Side-chain swaps in a minibinder directed at flagellar protein FliS

The target was flagellar protein FliS from Planctomycetota.

Target sequence: MSNAYLEQEIMTLNPLQLLIKAYDAGITACNRKDEPKASAVLSELIDSLNFDYAEISNSLFRLYEYCMREVKSGNFEVPLKILKELRETWVQAQDNIRTEIPQPNNL

Starting binder sequence: NKKRKKITKKLKKEYEKKIELVKKIIKAKEEGEEEEVAEELEGEDEEIVEILLGMSLKVLKPLLMILIFLIVHVNAIAKVYAN

Here is the predicted structure of the unmutated complex.
């Protein structure tokens, strides 16, 4: 069986699942057209950004901020689509890592 | 708060270490220098290095992107761990 320590510490699955859950909360709020909750989730994602990795953080900031402007204007369809696509990207990455257990199981 | 800031600093250090390690291994695989890098990294992280060296680039590159994604959002992760 896979080494649970390595899955937790190297594969980073638990912290990634926390962020996927944040996307789920935003998606649920957008489906319900719940602007206060949708904007709160987006605000938390924006506030969480660490700009030491500026290229990626700036790109995510622009995307989250665009979604924020949209939900505050009462538009939920585009933010919903964006959050779903982001979530799926990270779910697929998680699944790819889980299925790539080191193959040469020597002996 | 102070608990959150301590957790944030710890997580940043851990993610930065893993990011640098995964970057070295990706470079070694792309340049065909895996054995040299494995010897360079002998010691403290040997078990982790062996497992990462066994992964393909198709897995290592998404892993690097995930680590960067986590360190970019480290304040959200620290907030959850502080509670």
């Amino acid at each position: 069986m896979s080494n649970a320590y390595l899955e937790q510490e190297i594969m980073t699955l638990n912290p990634l699942q926390l962020l996927i859950k944040a996307y789920d909360a935003g998606i649920t709020a957008c489906n319900r057209k719940d602007e206060p909750k949708a904007s709160a989730v987006l605000s938390e994602l924006i506030d969480s950004l660490n700009f030491d990795y500026a290229e990626i953080s700036n790109s995510l900031f622009r995307l989250y901020e665009y979604c924020m402007r949209e939900v505050k204007s009462g538009n939920f369809e585009v933010p919903l689509k964006i959050l779903k696509e982001l979530r799926e990207t990270w779910v697929q990455a998680q699944d790819n890592i889980r299925t790539e257990i080191p193959q040469p199981n020597n002996l | 708060n102070k608990k959150r800031k301590k957790i944030t600093k710890k997580l940043k250090k851990e993610y930065e270490k893993k990011i640098e390690l995964v970057k070295k291994i990706i470079k070694a695989k792309e340049e065909g220098e895996e054995e040299e890098v494995a010897e360079e990294l002998e010691g403290e992280d040997e078990e982790i290095v062996e497992i990462l060296l066994g992964m393909s680039l198709k897995v290592l590159k998404p892993l690097l992107m995930i680590l960067i994604f986590l360190i970019v959002h480290v304040n959200a992760i620290a907030k959850v761990y502080a509670n």

All structures and all gains or losses in binding were computed, and none was checked by experiment.

Round 1. The swap Val72His, in the binder's fourth helix, was predicted to weaken binding greatly. Val72 had rested against target Ser57 while its backbone hydrogen-bonded to that of target Asn50. The variant could not be placed reliably on FliS. A histidine ring was probably too bulky for a site where the two main chains came so close.

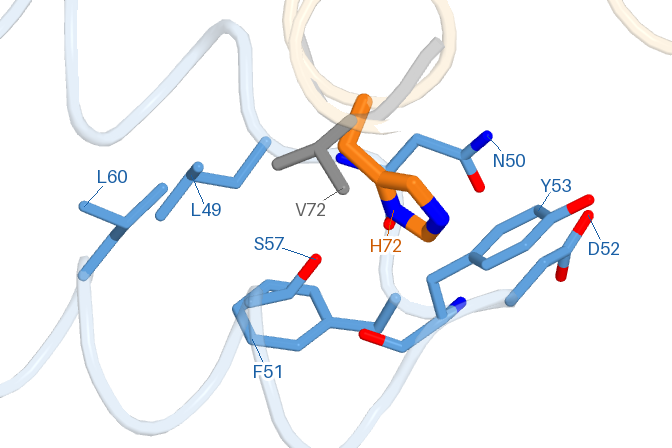
Val72His laid onto the earlier design's pose near target Asn50, Tyr53 and Ser57, with the old side chain gray, the new one orange and target residues blue. The close-ups each come from a single predicted structure, whose polar contacts are dashed; some don't hold up in repeat predictions, and the text doesn't count them.

Round 2. With His73Phe, the design was predicted to bind far worse than the start. Binder His73 had lain against target Leu19, Leu49 and Tyr64 and formed a hydrogen bond with that tyrosine. Phenylalanine offers a ring but no polar atoms, so the missing bond was a plausible cause, although no dependable structure emerged to show it.

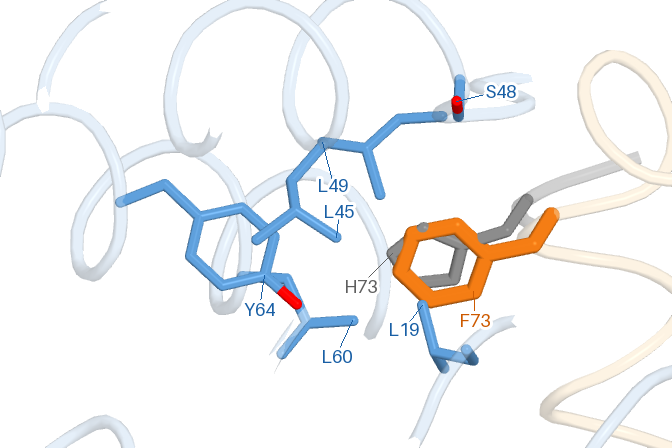
His73Phe among target Leu19, Leu49 and Tyr64.

Round 3. Phe69Met made the modelled interaction weaker. The original ring had projected from the fourth helix into a hydrophobic patch formed by target Leu16, Leu19, Tyr23 and Trp90. The variant's binding geometry remained uncertain. Methionine is also nonpolar, but its flexible chain may have been a poor substitute for a broad, rigid ring.

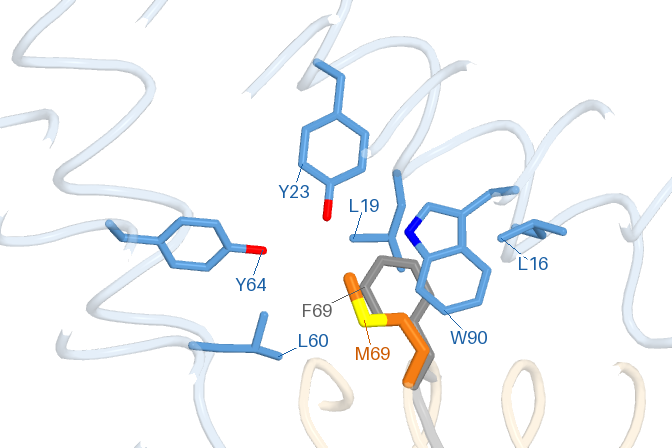
Phe69Met beside target Leu16, Leu19, Tyr23 and Trp90.

Round 4. Phe69Val was likewise expected to give a weaker binder, and its position on the target was also unresolved. Valine is short and branched, and probably could not span the patch from target Leu16 to Tyr23 and Trp90. Together, the swaps at this position suggested that hydrophobicity alone was insufficient.

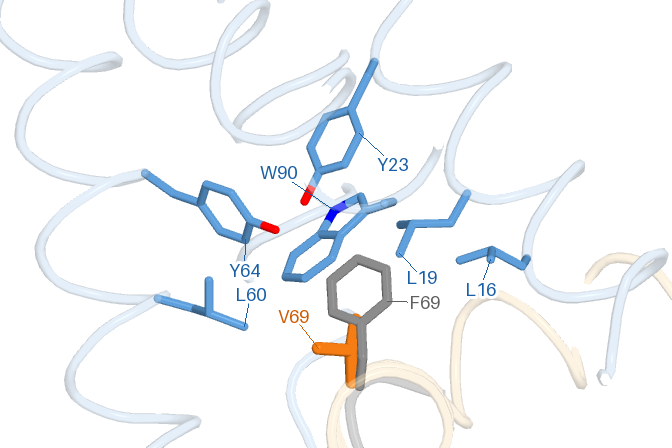
Phe69Val with target Leu16, Tyr23 and Trp90.

Round 5. The Ile66Trp variant was predicted to bind worse, leaving the starting sequence as the best design so far. Binder Ile66 had fitted against target Leu16, Trp90 and Ala93. No trustworthy arrangement was found with tryptophan, whose much larger ring system may have crowded a space that isoleucine already filled.

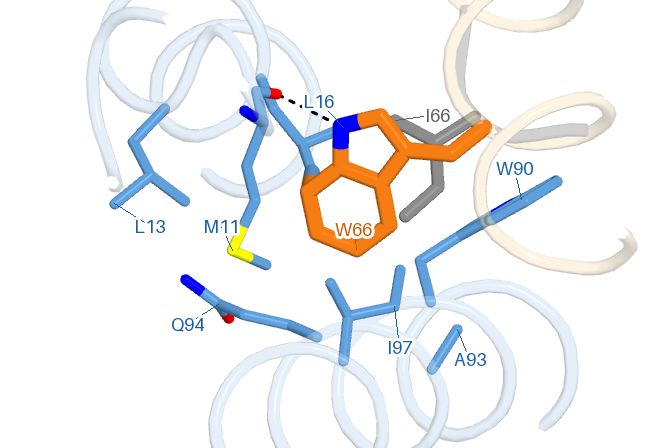
Ile66Trp near target Leu16, Trp90 and Ala93.

Round 6. Val59Ala was predicted to strengthen binding greatly and was carried forward. Near the start of the fourth helix, valine had touched target Ile97 and Glu100, whereas alanine touched only Glu100. Reduced contact did not itself explain the gain. Alanine favors a helical backbone more than valine does, and its small size may also have let the helix settle more comfortably against FliS.

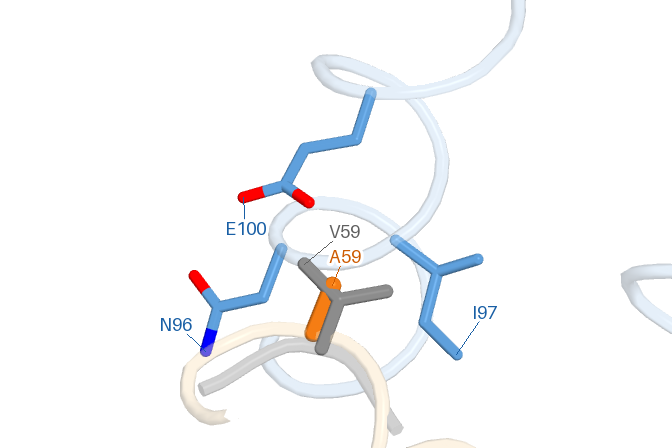
Val59Ala opposite target Asn96, Ile97 and Glu100.

Round 7. Added to the Val59Ala design, Lys79Gly weakened the modelled interaction. Binder Lys79 had formed a salt bridge with target Glu44, while glycine found no lasting partner. Farther away, binder Lys18 lost its bonds to target Glu9, and binder Ile48 parted from target Ile10. Both the lost charge and a more flexible helix could have contributed.

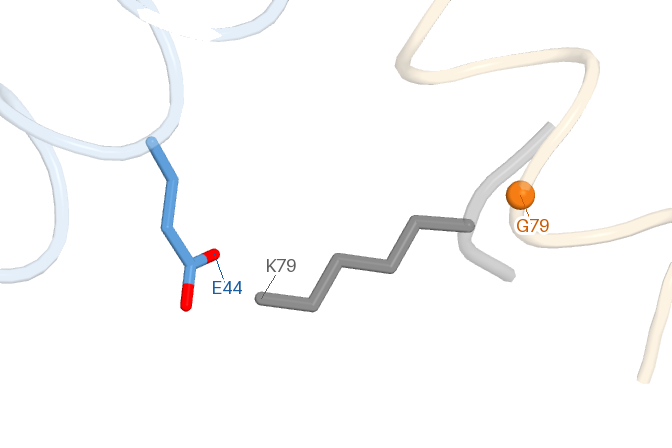
Lys79Gly and target Glu44.

Round 8. Met65Ile was expected to yield a weaker binder than the best design so far. Both side chains leaned on target Trp90, so the local contacts offered little explanation. The links from binder Lys18 to target Glu9 and from binder Ile48 to target Ile10 again disappeared, perhaps because the branched side chain shifted how the binder sat.

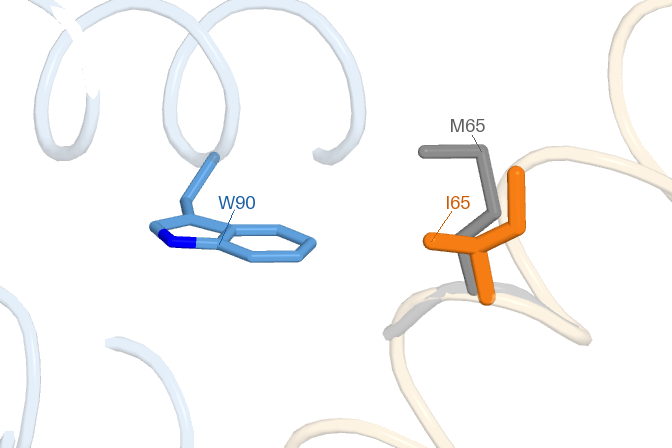
Met65Ile next to target Trp90.

Round 9. Val72Ala, made in the Val59Ala design, was predicted to weaken binding. Alanine preserved the backbone hydrogen bond with target Asn50 but gave up valine's contacts with target Tyr53 and Ser57. Binder Phe69 gained target Leu60, yet binder Lys18 lost its salt bridge to target Glu9 and binder Asn75 its hydrogen bond to target Ser48. In this setting, the losses apparently outweighed the gain.

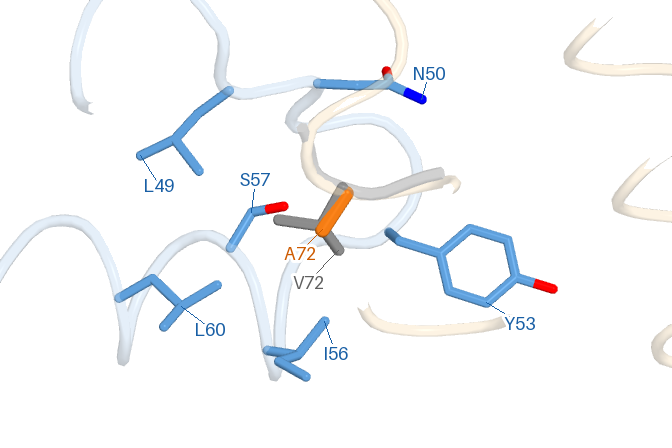
Val72Ala near target Asn50, Tyr53 and Ser57.

Round 10. After Leu70Ser, the modelled interaction became much weaker. Binder Leu70 had covered target Thr12, Pro15 and Leu16, whereas serine only grazed Thr12. New contacts elsewhere, including binder Tyr15 with target Thr12, did not compensate. A small polar side chain probably left this largely nonpolar surface poorly covered.

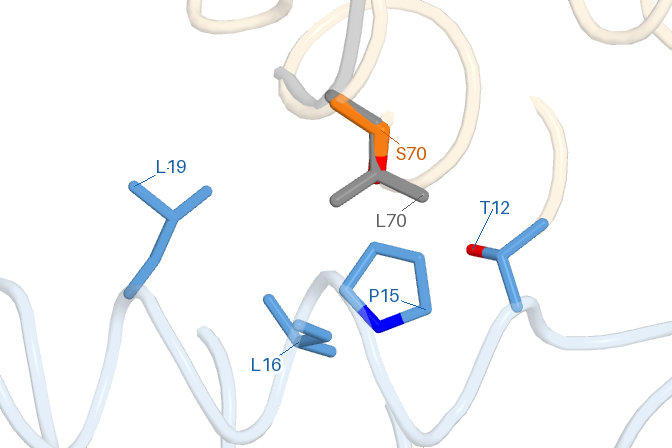
Leu70Ser facing target Thr12, Pro15 and Leu16.

Round 11. With Ala76Gly, the design was predicted to bind better, and the swap joined Val59Ala in the best design so far. Alanine had only brushed target Leu19 and Ser48, and glycine lay just within reach of Ser48. The larger changes involved its neighbors. Binder His73 gained contact with target Ser48, while binder Asn75 exchanged its earlier bond to Ser48 for one between their backbones and also bonded to the backbone of target Leu49. Removing the methyl group may have allowed a closer approach.

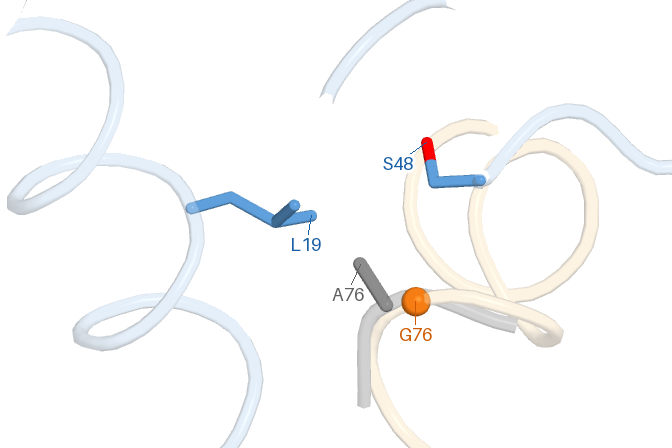
Ala76Gly beside target Leu19 and Ser48.

Round 12. Ile71Asn left predicted binding essentially unchanged and was not retained. Asparagine kept the hydrogen bond from the binder backbone to target Asn50 but lost isoleucine's contact with target Tyr53. That side-chain contact therefore seemed to contribute little.

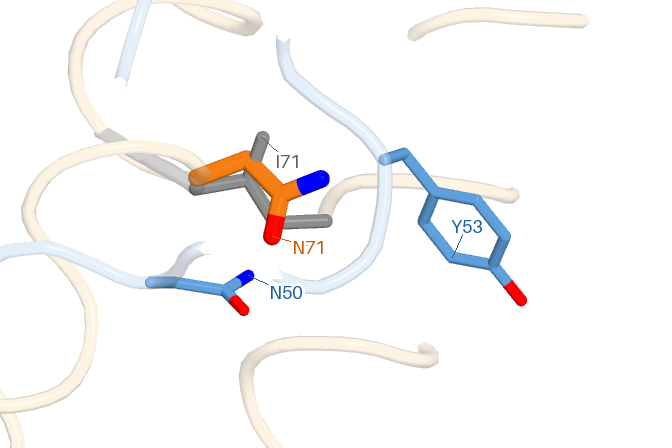
Ile71Asn with target Asn50 and Tyr53.

Round 13. The Val80Ile variant was expected to bind about as well as the best design so far, so valine stayed. Near the binder's C-terminus, either residue rested on target Leu18. The extra carbon found no new partner, consistent with a tolerant position at the edge of the interface.

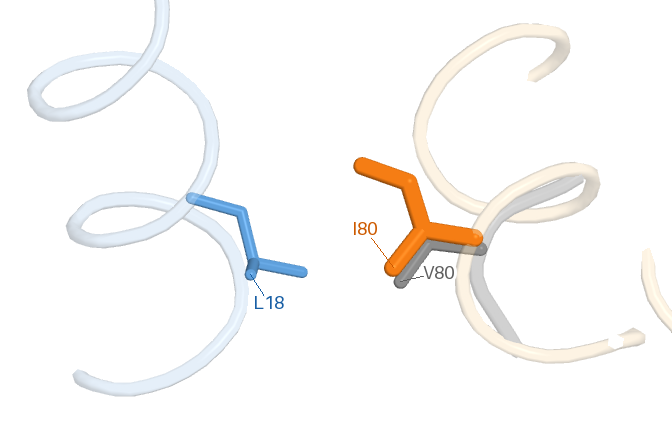
Val80Ile alongside target Leu18.

Round 14. Val72Ala, now made in the design carrying Val59Ala and Ala76Gly, was predicted to strengthen binding and was kept. Valine had touched target Tyr53, Ile56 and Ser57; alanine retained Ile56 and the backbone bond to target Asn50. In the binder's first helix, Lys12 and Glu16 now met target Tyr53, with Glu16 also hydrogen-bonding to it. Some contacts lapsed, including the backbone bond from binder Ile71 to target Asn50. Only Gly76 distinguished this sequence from that of round 9, suggesting that glycine had reseated the helix in a way that suited a smaller residue at position 72.

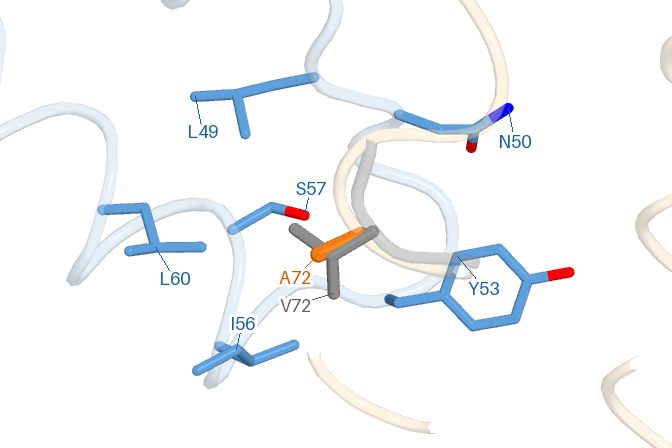
Val72Ala among target Asn50, Tyr53, Ile56 and Ser57.

Round 15. Pro62Asn made no appreciable difference to the modelled interaction and was set aside. Proline, early in the fourth helix, had contacted target Ala93, and asparagine reached target Ile97 as well. A polar amide may have gained little from meeting this nonpolar surface.

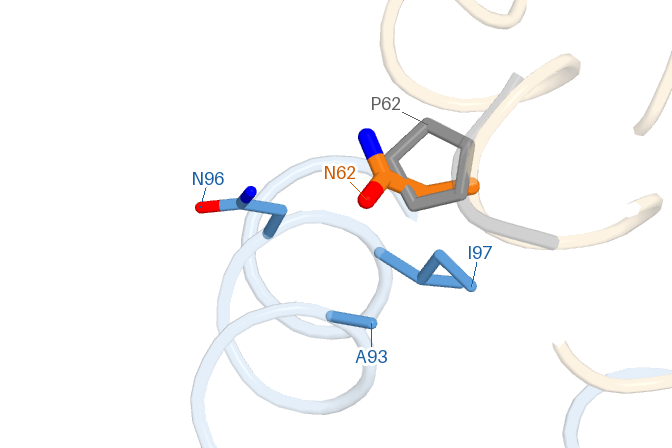
Pro62Asn near target Ala93, Asn96 and Ile97.

Round 16. The design with Ile71Asp was predicted to bind worse. Aspartate still touched target Tyr53, but binder Lys12 lost contact with that ring, binder Ala72 left target Ile56, and binder Asn75 lost its hydrogen bond to target Asn50. Since neutral asparagine had been tolerated, albeit in an earlier design, the negative charge was a likely cause, possibly through repulsion from target Asp52.

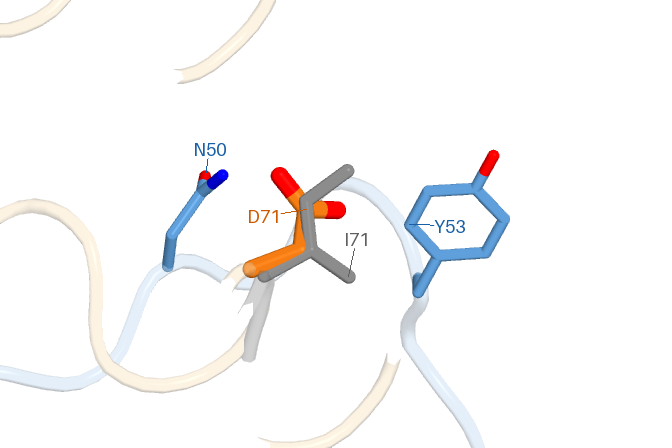
Ile71Asp beside target Asn50 and Tyr53.

Round 17. Leu70Val was predicted to be roughly neutral for binding, and leucine remained. Valine held on to target Pro15 and Leu16, while the contact with target Thr12 passed to binder Leu67. Set against the serine result, this suggested that nonpolar coverage mattered more here than side-chain length.

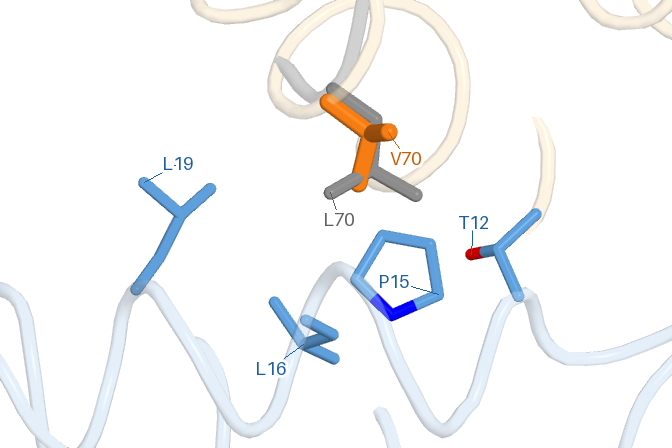
Leu70Val opposite target Thr12, Pro15 and Leu16.

Round 18. Lys12Leu, in the first helix, was expected to produce a weaker binder. Lysine had formed a salt bridge with target Asp52 and lain against target Tyr53. Leucine made only glancing contact with target Asn50 and Tyr53. The site appeared to favor lysine's combination of reach and positive charge.

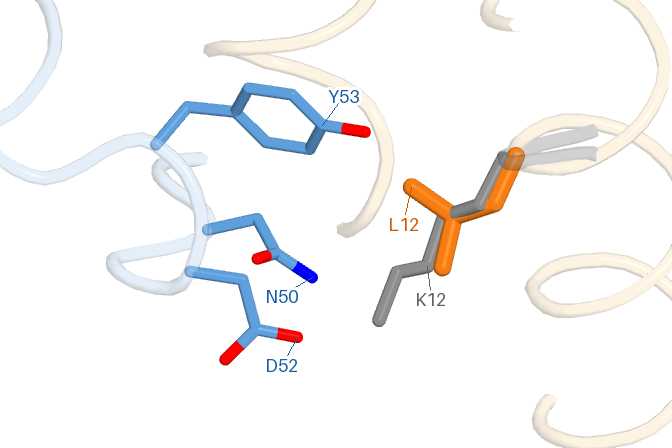
Lys12Leu with target Asn50, Asp52 and Tyr53.

Round 19. The modelled interaction grew weaker with Asn75Gln. Glutamine reproduced asparagine's contacts with target Ser48, Leu49 and Asn50, but neighboring binder Gly76 lost the backbone hydrogen bond it had by then formed with Ser48. The longer side chain may have kept its own bonds at the cost of nudging the helix away.

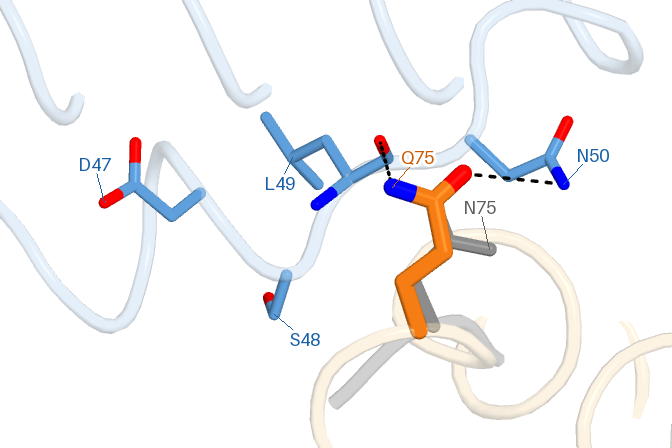
Asn75Gln along target Ser48, Leu49 and Asn50.

The best design overall came from round 14. It combined Val59Ala, Val72Ala and Ala76Gly, had a confidently modelled interface, and was predicted to bind far better than the starting design.

Final binder sequence: NKKRKKITKKLKKEYEKKIELVKKIIKAKEEGEEEEVAEELEGEDEEIVEILLGMSLKALKPLLMILIFLIAHVNGIAKVYAN

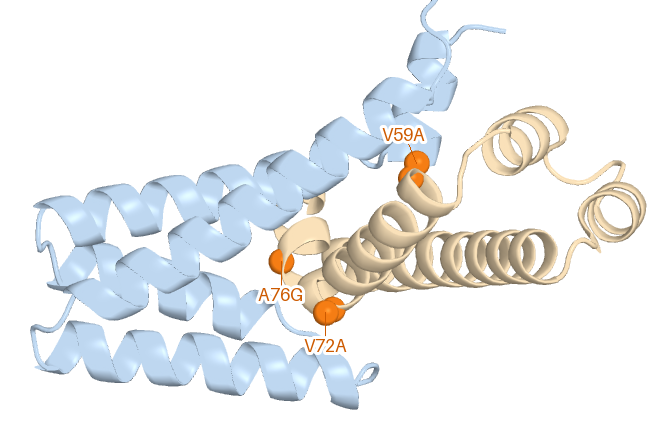
The whole final complex, with FliS pale blue, the binder pale orange and the side chains that differ from the start shown as orange spheres.

Taken together, the predictions favored a binder whose fourth helix presented a well-fitted hydrophobic face to FliS. This meant phenylalanine at binder position 69 against target Leu16, Leu19, Tyr23 and Trp90, isoleucine at 66, and leucine or valine at 70 over target Pro15 and Leu16. Position 73 favored histidine, probably because it could both fill its site and hydrogen-bond to target Tyr64. Around this core, the preferred binder residues were Met65 on target Trp90, Asn75 along target Ser48 to Asn50, and Lys12 opposite target Asp52. Lysine was also preferred to glycine at 79, although its salt bridge was absent from the final model.

The predicted gains all came from smaller binder residues: alanine at 59, glycine at 76 and, only once that glycine was present, alanine at 72. Positions 62, 71 and 80 each tolerated an uncharged replacement. The predictions argued against large rings at 66 or 72, removal of the ring at 69, a purely nonpolar ring at 73, a small polar residue at 70, negative charge at 71, a longer amide at 75 and loss of the positive charge at 12.